The target is a protein kinase domain-containing protein from Eubacteriales.

Target sequence: MNVIKDVNYDGINYNLREGMYRYIGSGSGRRVFDLENGYVVKVAKNRKGIAQNQVEYEIALADQTNLFAKIPNASMDYRFLIMEKAERMRNFSYIFMYFNVRNYRELFYLEPIRYNLYKYNLIPKDLARITSWGIINGRPVIIDYGFTYSVRRRYYSFF

Starting minibinder: MTIEEKIELVKEMSKKLARPYYELDAQVDALEDKIEENEEKLKKGDKEAKERIEFLKEQIDFIEKNLIDPLDKVSDGLNEILEDLEEEAKQ

This is the structural model for those sequences.
């Protein structure tokens, strides 16, 4: 806890450059690396990534459920975000079995899920992607929740 | 080679991808900064800025298509192999 609270982001950036962390994956705005201490770092590639890191950090600070992977720290410019490391979710049926539902419609209608979708302006279609989920201690958790309607409107609009 | 030795080898190979990604992302970020600079010049009436922006976007596309995308395929493969090895080790 206290180690994650006093994060040295210059040190993390140096270690990334020196190949000290395993690359896990990426999206349009961020790259994810294994810090090898039970956490990952999400590194923003661009403005979209900074906006997503900021949104995730704000949601994680406000969240009072176990639905989202925890984010103990983010850099002041939101270039770096520290998140709980989750195991890869390989199968939607694991999510459905855990929540005792048959499909994503039923999942997103469950009260704690539905409330969080509404409260945080989350896009159900993006949360229906397997890459938005992981497993922490056997529990499905949302690990990619920075792509809200406001972020999509601001950074992904066509001209 | 034991399963555990194979797991450690794949982890070490994945770590070697971090530096190439860092350097390529830094190059793309610098090109995007140049695009932003030229977008401001275009707003101020520098009509030649449009051609410079198009050239900079072509450089980004080259990096993503020819360098980053192949690295993504390698990293995806390594992660799949690692997951399979870790599952095998449970047996």
């Amino acid at each position: 806890m206290n180690v994650i609270k006093d994060v040295n982001y210059d040190g993390i950036n140096y270690n990334l450059r020196e190949g000290m962390y395993r690359y896990i994956g990426s999206g349009s705005g961020r790259r994810v690396f294994d810090l090898e201490n039970g956490y990952v770092v999400k590194v923003a590639k661009n403005r979209k990534g900074i906006a997503q890191n900021q949104v995730e950090y704000e949601i994680a600070l406000a969240d009072q459920t176990n639905l989202f992977a925890k984010i103990p720290n983010a850099s002041m410019d939101y270039r770096f975000l520290i998140m709980e490391k989750a195991e890869r979710m390989r199968n939607f049926s694991y999510i459905f079995m855990y929540f005792n539902v048959r499909n994503y419609r039923e999942l997103f209608y469950l009260e704690p899920i539905r409330y969080n979708l509404y409260k945080y302006n989350l896009i159900p279609k993006d949360l229906a992607r397997i890459t938005s989920w992981g497993i922490i201690n056997g529990r499905p958790v949302i690990i990619d929740y920075g792509f809200t309607y406001s972020v999509r409107r601001r950074y992904y609009s066509f001209f | 080679m034991t399963i555990e030795e194979k797991i450690e080898l794949v982890k070490e190979m994945s770590k070697k991808l971090a530096r190439p990604y860092y350097e390529l992302d830094a190059q793309v970020d610098a090109l995007e900064d140049k695009i932003e600079e030229n977008e401001e010049k275009l707003k101020k009436g520098d009509k030649e800025a449009k051609e410079r922006i198009e050239f900079l976007k072509e450089q980004i596309d080259f990096i993503e298509k020819n360098l980053i995308d192949p690295l993504d395929k390698v990293s995806d493969g390594l992660n799949e192999i690692l997951e399979d090895l870790e599952e095998e080790a449970k047996q």

Every structure and binding effect described here is computed, and none has been measured.

## Trial 1: R19K/E32S/D72M

The binder's R19 rests against target R17 and forms a salt bridge with target E18, its E32 grazes target N46, and its D72 pairs with target R31. What does R19K/E32S/D72M do?

The variant is far less likely to bind than the starting design, by the model, and has no reliable pose. Methionine cannot replace D72's charge, which may matter, but the swaps cannot be judged separately.

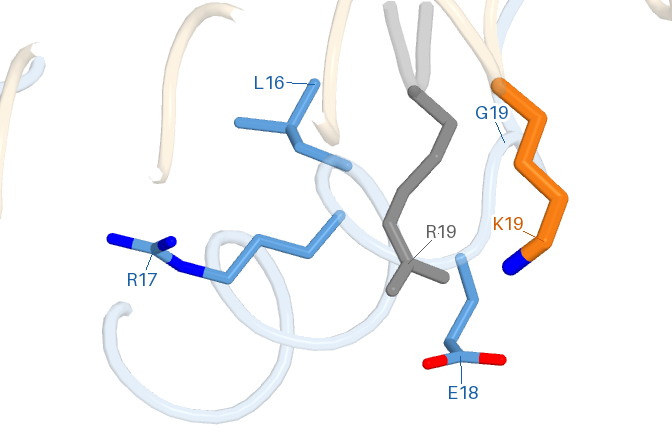
R19K near target L16 through G19, with the old side chain gray, the new one orange and the target's residues blue. Each close-up shows one of several predicted models, with close polar atoms joined by dashes; the text goes by what most predictions agree on, which may be fewer bonds.

## Trial 2: E32D

What if E32D shortens the binder's glutamate that brushes target N46?

The modelled chance of binding hardly moves, so the starting design stays. D32 makes no lasting contact, and the touch it gives up was probably worth little.

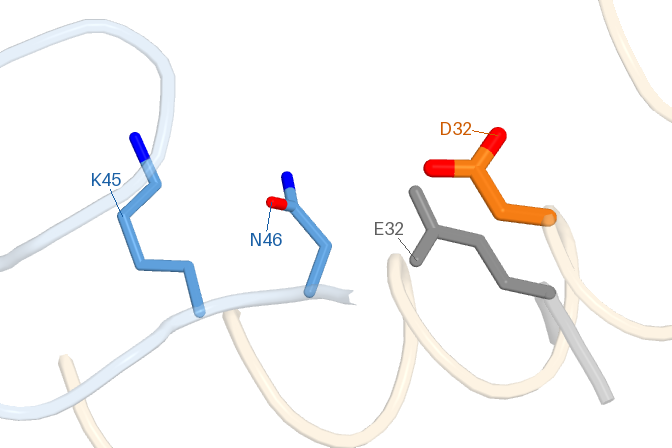
E32D with target K45 and N46.

## Trial 3: K15L/E36Q/N79E

Binder K15 lies against target M20, Y21 and R22 and pairs with target E36. The binder's own E36 pairs with target R47, while its N79 hydrogen-bonds to target R22 and the backbone of I24. How does K15L/E36Q/N79E fare?

Binding becomes much less likely, by the model, which finds no dependable placement. The swaps remove charges used in salt bridges and an amide used in hydrogen bonds, and any of these losses could be responsible.

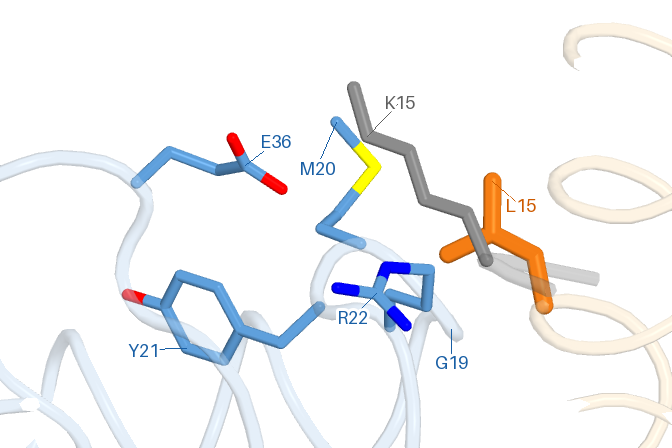
K15L beside target M20, Y21, R22 and E36.

## Trial 4: S14K/S75K/E80L

Binder S14 touches target R22, binder S75 touches target Y23, and binder E80 has no steady partner. What follows from S14K/S75K/E80L?

The model rates this variant far less likely to bind and cannot position it confidently. Long, positive lysines may fit poorly where small serines sat, particularly near the target's positive R22.

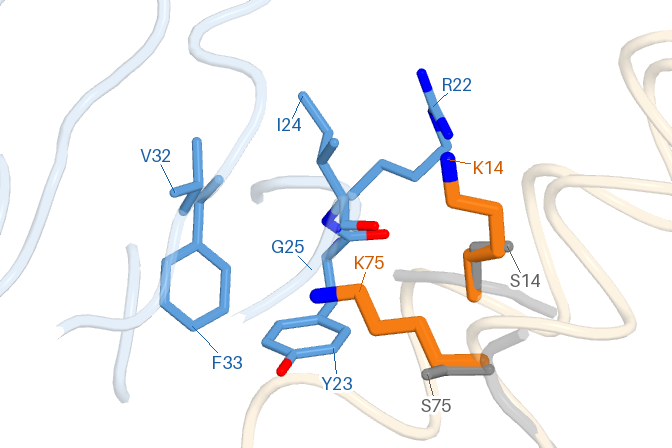
S75K and S14K laid onto the earlier design's pose, near target R22, Y23 and F33.

## Trial 5: S14R/Y21I/N79D

Binder Y21 leans on target Y23 and R31, while binder S14 and N79 both meet target R22, with N79 also bonding to the target's I24 backbone. What about S14R/Y21I/N79D?

The predicted likelihood of binding falls sharply, with no trustworthy pose, so the starting design remains the best design so far. Charge repulsion at 14, a lost ring at 21 and a lost hydrogen-bond donor at 79 are all plausible causes.

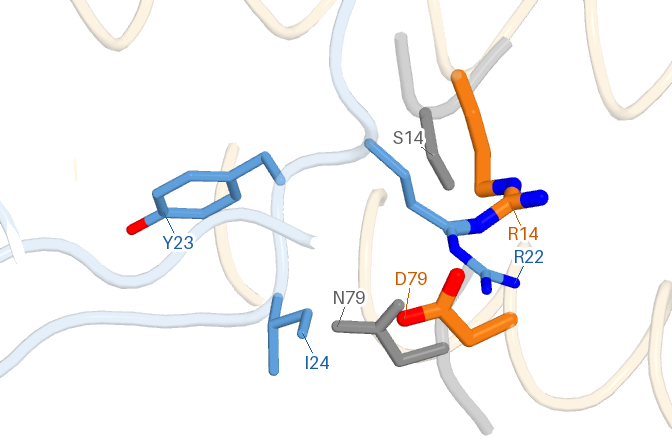
N79D and S14R with target R22, Y23 and I24.

## Trial 6: D25V/D33N/S75A

Binder D25 forms a salt bridge with target R31, binder D33 has no regular contact, and binder S75 sits against target Y23. Where does D25V/D33N/S75A lead?

This variant is far more likely to bind, by the model, and becomes the best design so far. The pose shifts: V25 packs against target K45, A75 stays against target Y23, and N33 remains free. Binder D29 gains a salt bridge with target R79, and binder E32 a hydrogen bond to the target's R47 backbone. Binder K15 moves from target M20 and Y21 to G19, and binder S14 leaves target R22.

Less polar side chains at 25 and 75 may allow a better seating, though no single swap can take the credit.

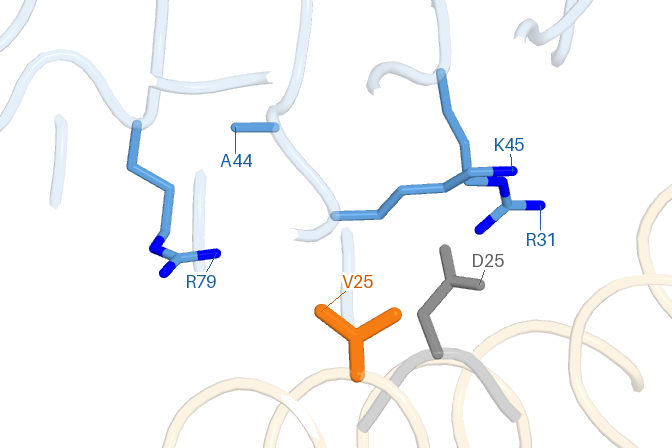
D25V among target R31, A44, K45 and R79.

## Trial 7: A18E/D76I/N79L

Binder A18 lightly touches target L16 through G19. Binder D76 and N79 both lie against target Y23, with D76 hydrogen-bonding to it and N79 to target R22 and the I24 backbone. What comes of A18E/D76I/N79L?

By the model, it is less likely to bind than the best design so far. The new E18 packs against target G19 and F33 and pairs with target R31, but binder D72 loses its own bridge to that arginine. Binder Y22 and L82 also lose contacts. I76 and L79 still touch target Y23 but lack the hydrogen bonds, which suggests that packing alone is insufficient here.

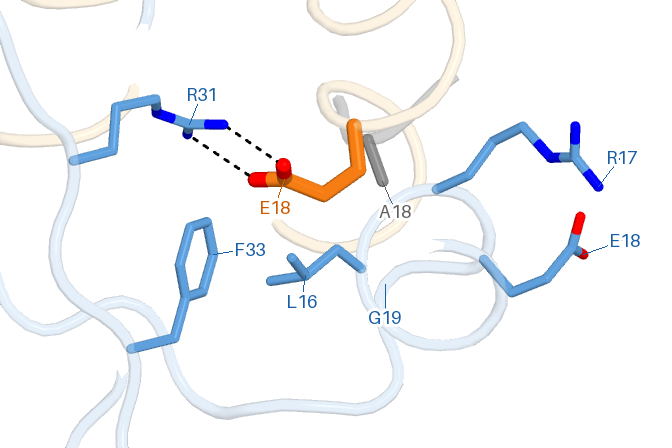
A18E with target L16 through G19, R31 and F33.

## Trial 8: E36D

Binder E36 now only skims target R47. Does E36D make a difference?

The variant is about as likely to bind, by the model, and is not kept. D36 does form a salt bridge with target R47, but an exposed charge pair may gain little over contact with water.

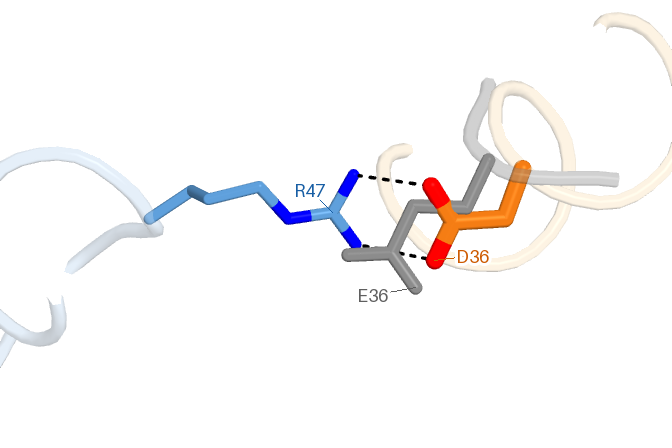
E36D and target R47.

## Trial 9: V28F

Binder V28 makes glancing contact with target K45. What happens when V28F puts an aromatic ring there?

The model finds binding far less likely. F28 packs against target N46, while binder Y22 loses its packing with target N13. The bulky ring may disturb how the helix sits, though these contacts do not explain so large a drop.

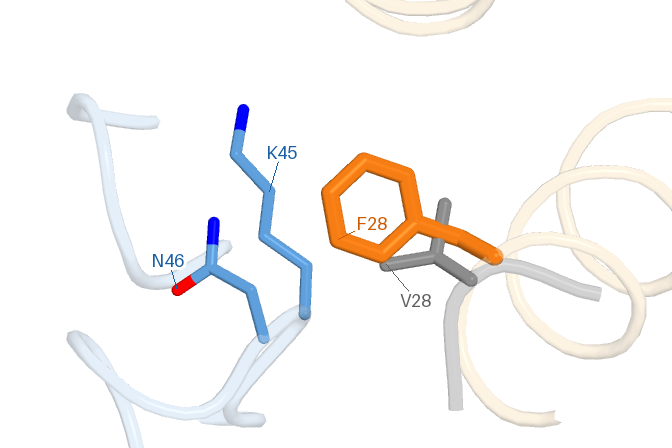
V28F beside target K45 and N46.

## Trial 10: K15Y

Binder K15 rests on target G19. How does the design respond to K15Y?

It becomes less likely to bind, by the model. Y15 touches target E18 and G19, and binder Y21 gains a hydrogen bond to target R31. However, binder Y22 comes away from target N13, and binder N79 loses its bond to the target's I24 backbone. Fitting the ring may cost more elsewhere than it adds locally.

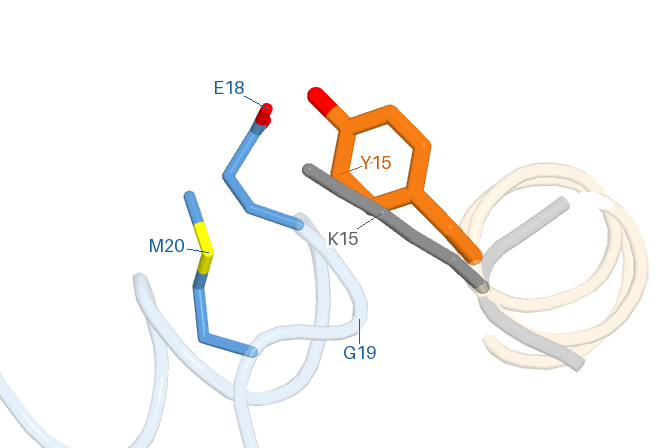
K15Y near target E18, G19 and M20.

## Trial 11: D29K/D76T/N79L

Binder D29 pairs with target R79, binder D76 hydrogen-bonds to target Y23, and binder N79 bonds to target R22 and the I24 backbone. What is the effect of D29K/D76T/N79L?

Predicted binding is much less likely, and no convincing pose emerges. Lysine at 29 would face a like charge, and leucine at 79 cannot make the amide's bonds. Either could contribute, as could the threonine.

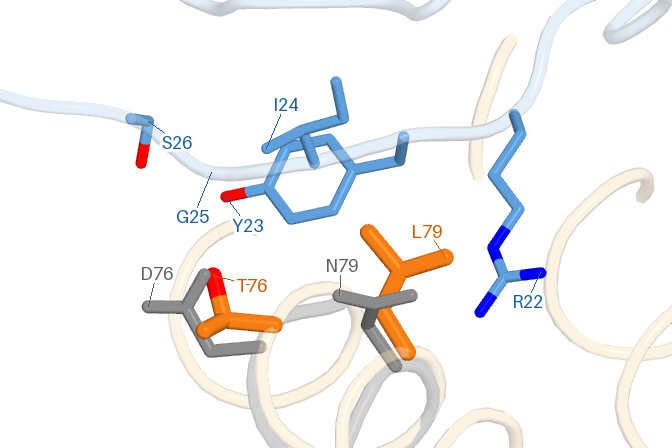
D76T and N79L laid onto the earlier design's pose, beside target R22 through S26.

## Trial 12: Y22D/I35V/N79H

Binder Y22 hydrogen-bonds to target N13 and packs against it and R17. Binder I35 grazes target R47, and binder N79 engages target R22, Y23 and I24. How does Y22D/I35V/N79H compare?

The model makes it far less likely to bind, so trial 6 still supplies the best design so far. D22 pairs with target R17, V35 loses contact, and H79 bonds to the target's Y23 backbone and touches I24. Binder D72's bridge to target R31 disappears. The new polar contacts apparently cannot make up for the tyrosine ring and the old bonds.

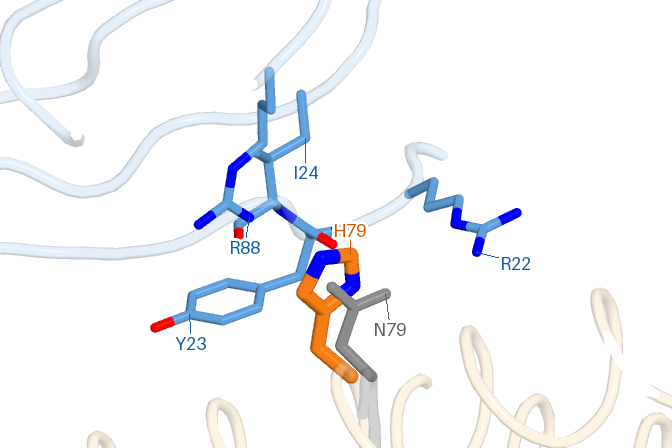
N79H with target R22, Y23, I24 and R88.

## Trial 13: A26D

Binder A26 has no consistent contact with the target. What does A26D change?

The design is more likely to bind, by the model, and takes over as the best design so far. D26 forms a salt bridge with target R17, which no longer sits close to the binder's like-charged R19. Binder Y22 trades target N13 for L16, binder Y21 hydrogen-bonds to target R31, and binder D29 packs against target R79. The acid probably helps by giving R17 a partner and easing repulsion.

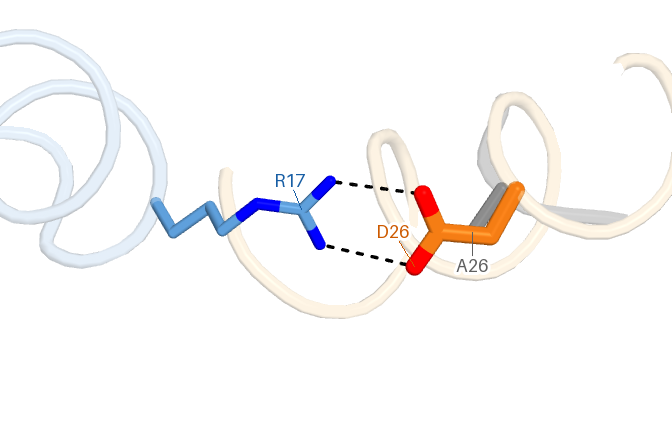
A26D and target R17.

## Trial 14: E83I

Binder E83 forms a salt bridge with target R88. What results from E83I?

The model sees binding as about equally likely, and E83 stays. I83 merely brushes target R22, so the lost bridge seems to contribute little.

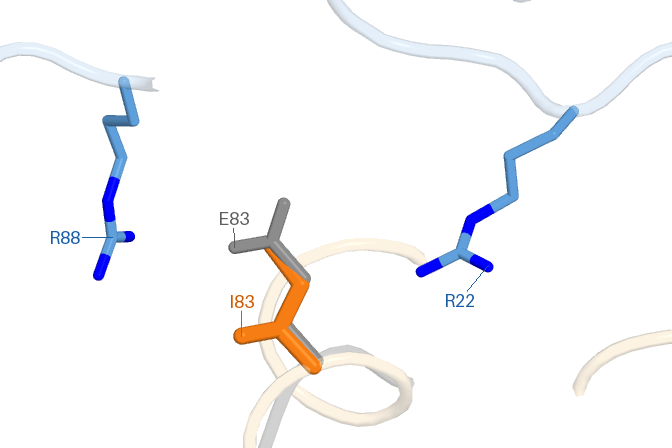
E83I with target R22 and R88.

## Trial 15: S14M

Binder S14 has no lasting contact in this pose. What does the longer side chain of S14M do?

The predicted chance of binding is essentially unchanged, and the swap is not carried forward. M14 reaches target Y23, but binder N79 loses its bond to the target's I24 backbone. The gain and loss may cancel.

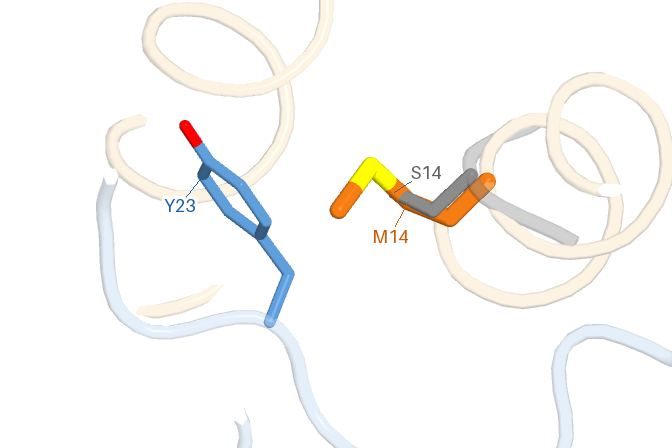
S14M and target Y23.

## Trial 16: D26M

Binder D26 pairs with target R17. What happens with D26M?

This leaves the design less likely to bind, by the model, so D26 stays. M26 finds no steady partner, and binder R19 again lies close to target R17. Binder E39 gains a bridge to target R47, but binder Y22, D29 and L71 each lose a contact. With both alanine and methionine behind aspartate, negative charge looks like the useful feature here.

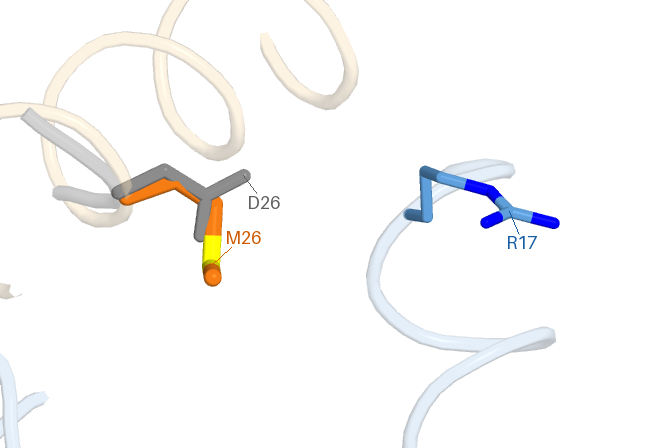
D26M and target R17.

## What this target wants

The best design overall comes from trial 13 and carries D25V/A26D/D33N/S75A. By the model, it is far more likely to bind than the starting design, and its interface is confidently predicted.

Final sequence: MTIEEKIELVKEMSKKLARPYYELVDQVDALENKIEENEEKLKKGDKEAKERIEFLKEQIDFIEKNLIDPLDKVADGLNEILEDLEEEAKQ

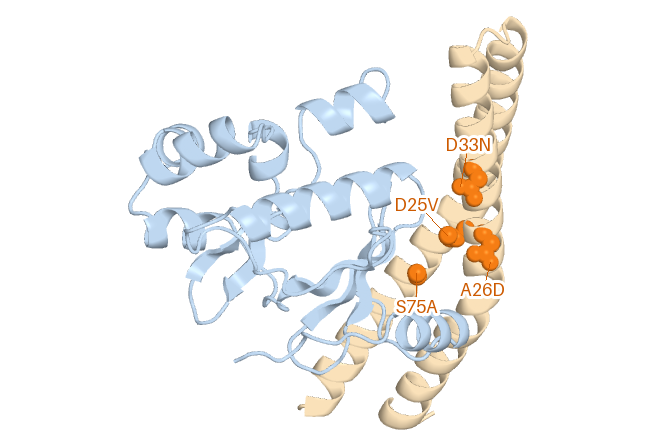
The whole final complex, with the target pale blue, the binder pale orange and side chains that differ from the start as orange spheres.

The predictions favor acids facing the target's positive side chains. The clearest case is binder D26 opposite target R17. Binder D29 opposite target R79, and D72 opposite target R31 and K45, fit the pattern but were never changed alone. Salt bridges are not equally valuable: gaining one at binder position 36 or losing one at 83 makes little predicted difference.

Around target R22, Y23 and I24, the predictions favor a small residue at binder position 75 and hydrogen-bonding D76 and N79. Every variant that replaces N79 is predicted to do worse, although each carries other swaps too. The favored design also keeps binder Y21 against target R31 and Y22 against target L16 and R17, and places V25 against target K45, again without individual tests.

The model argues against aromatic rings at binder positions 15 and 28 and against losing the acid at 26. More tentatively, it disfavors positive side chains at 14, 29 and 75, and new contacts that come at the expense of existing hydrogen bonds.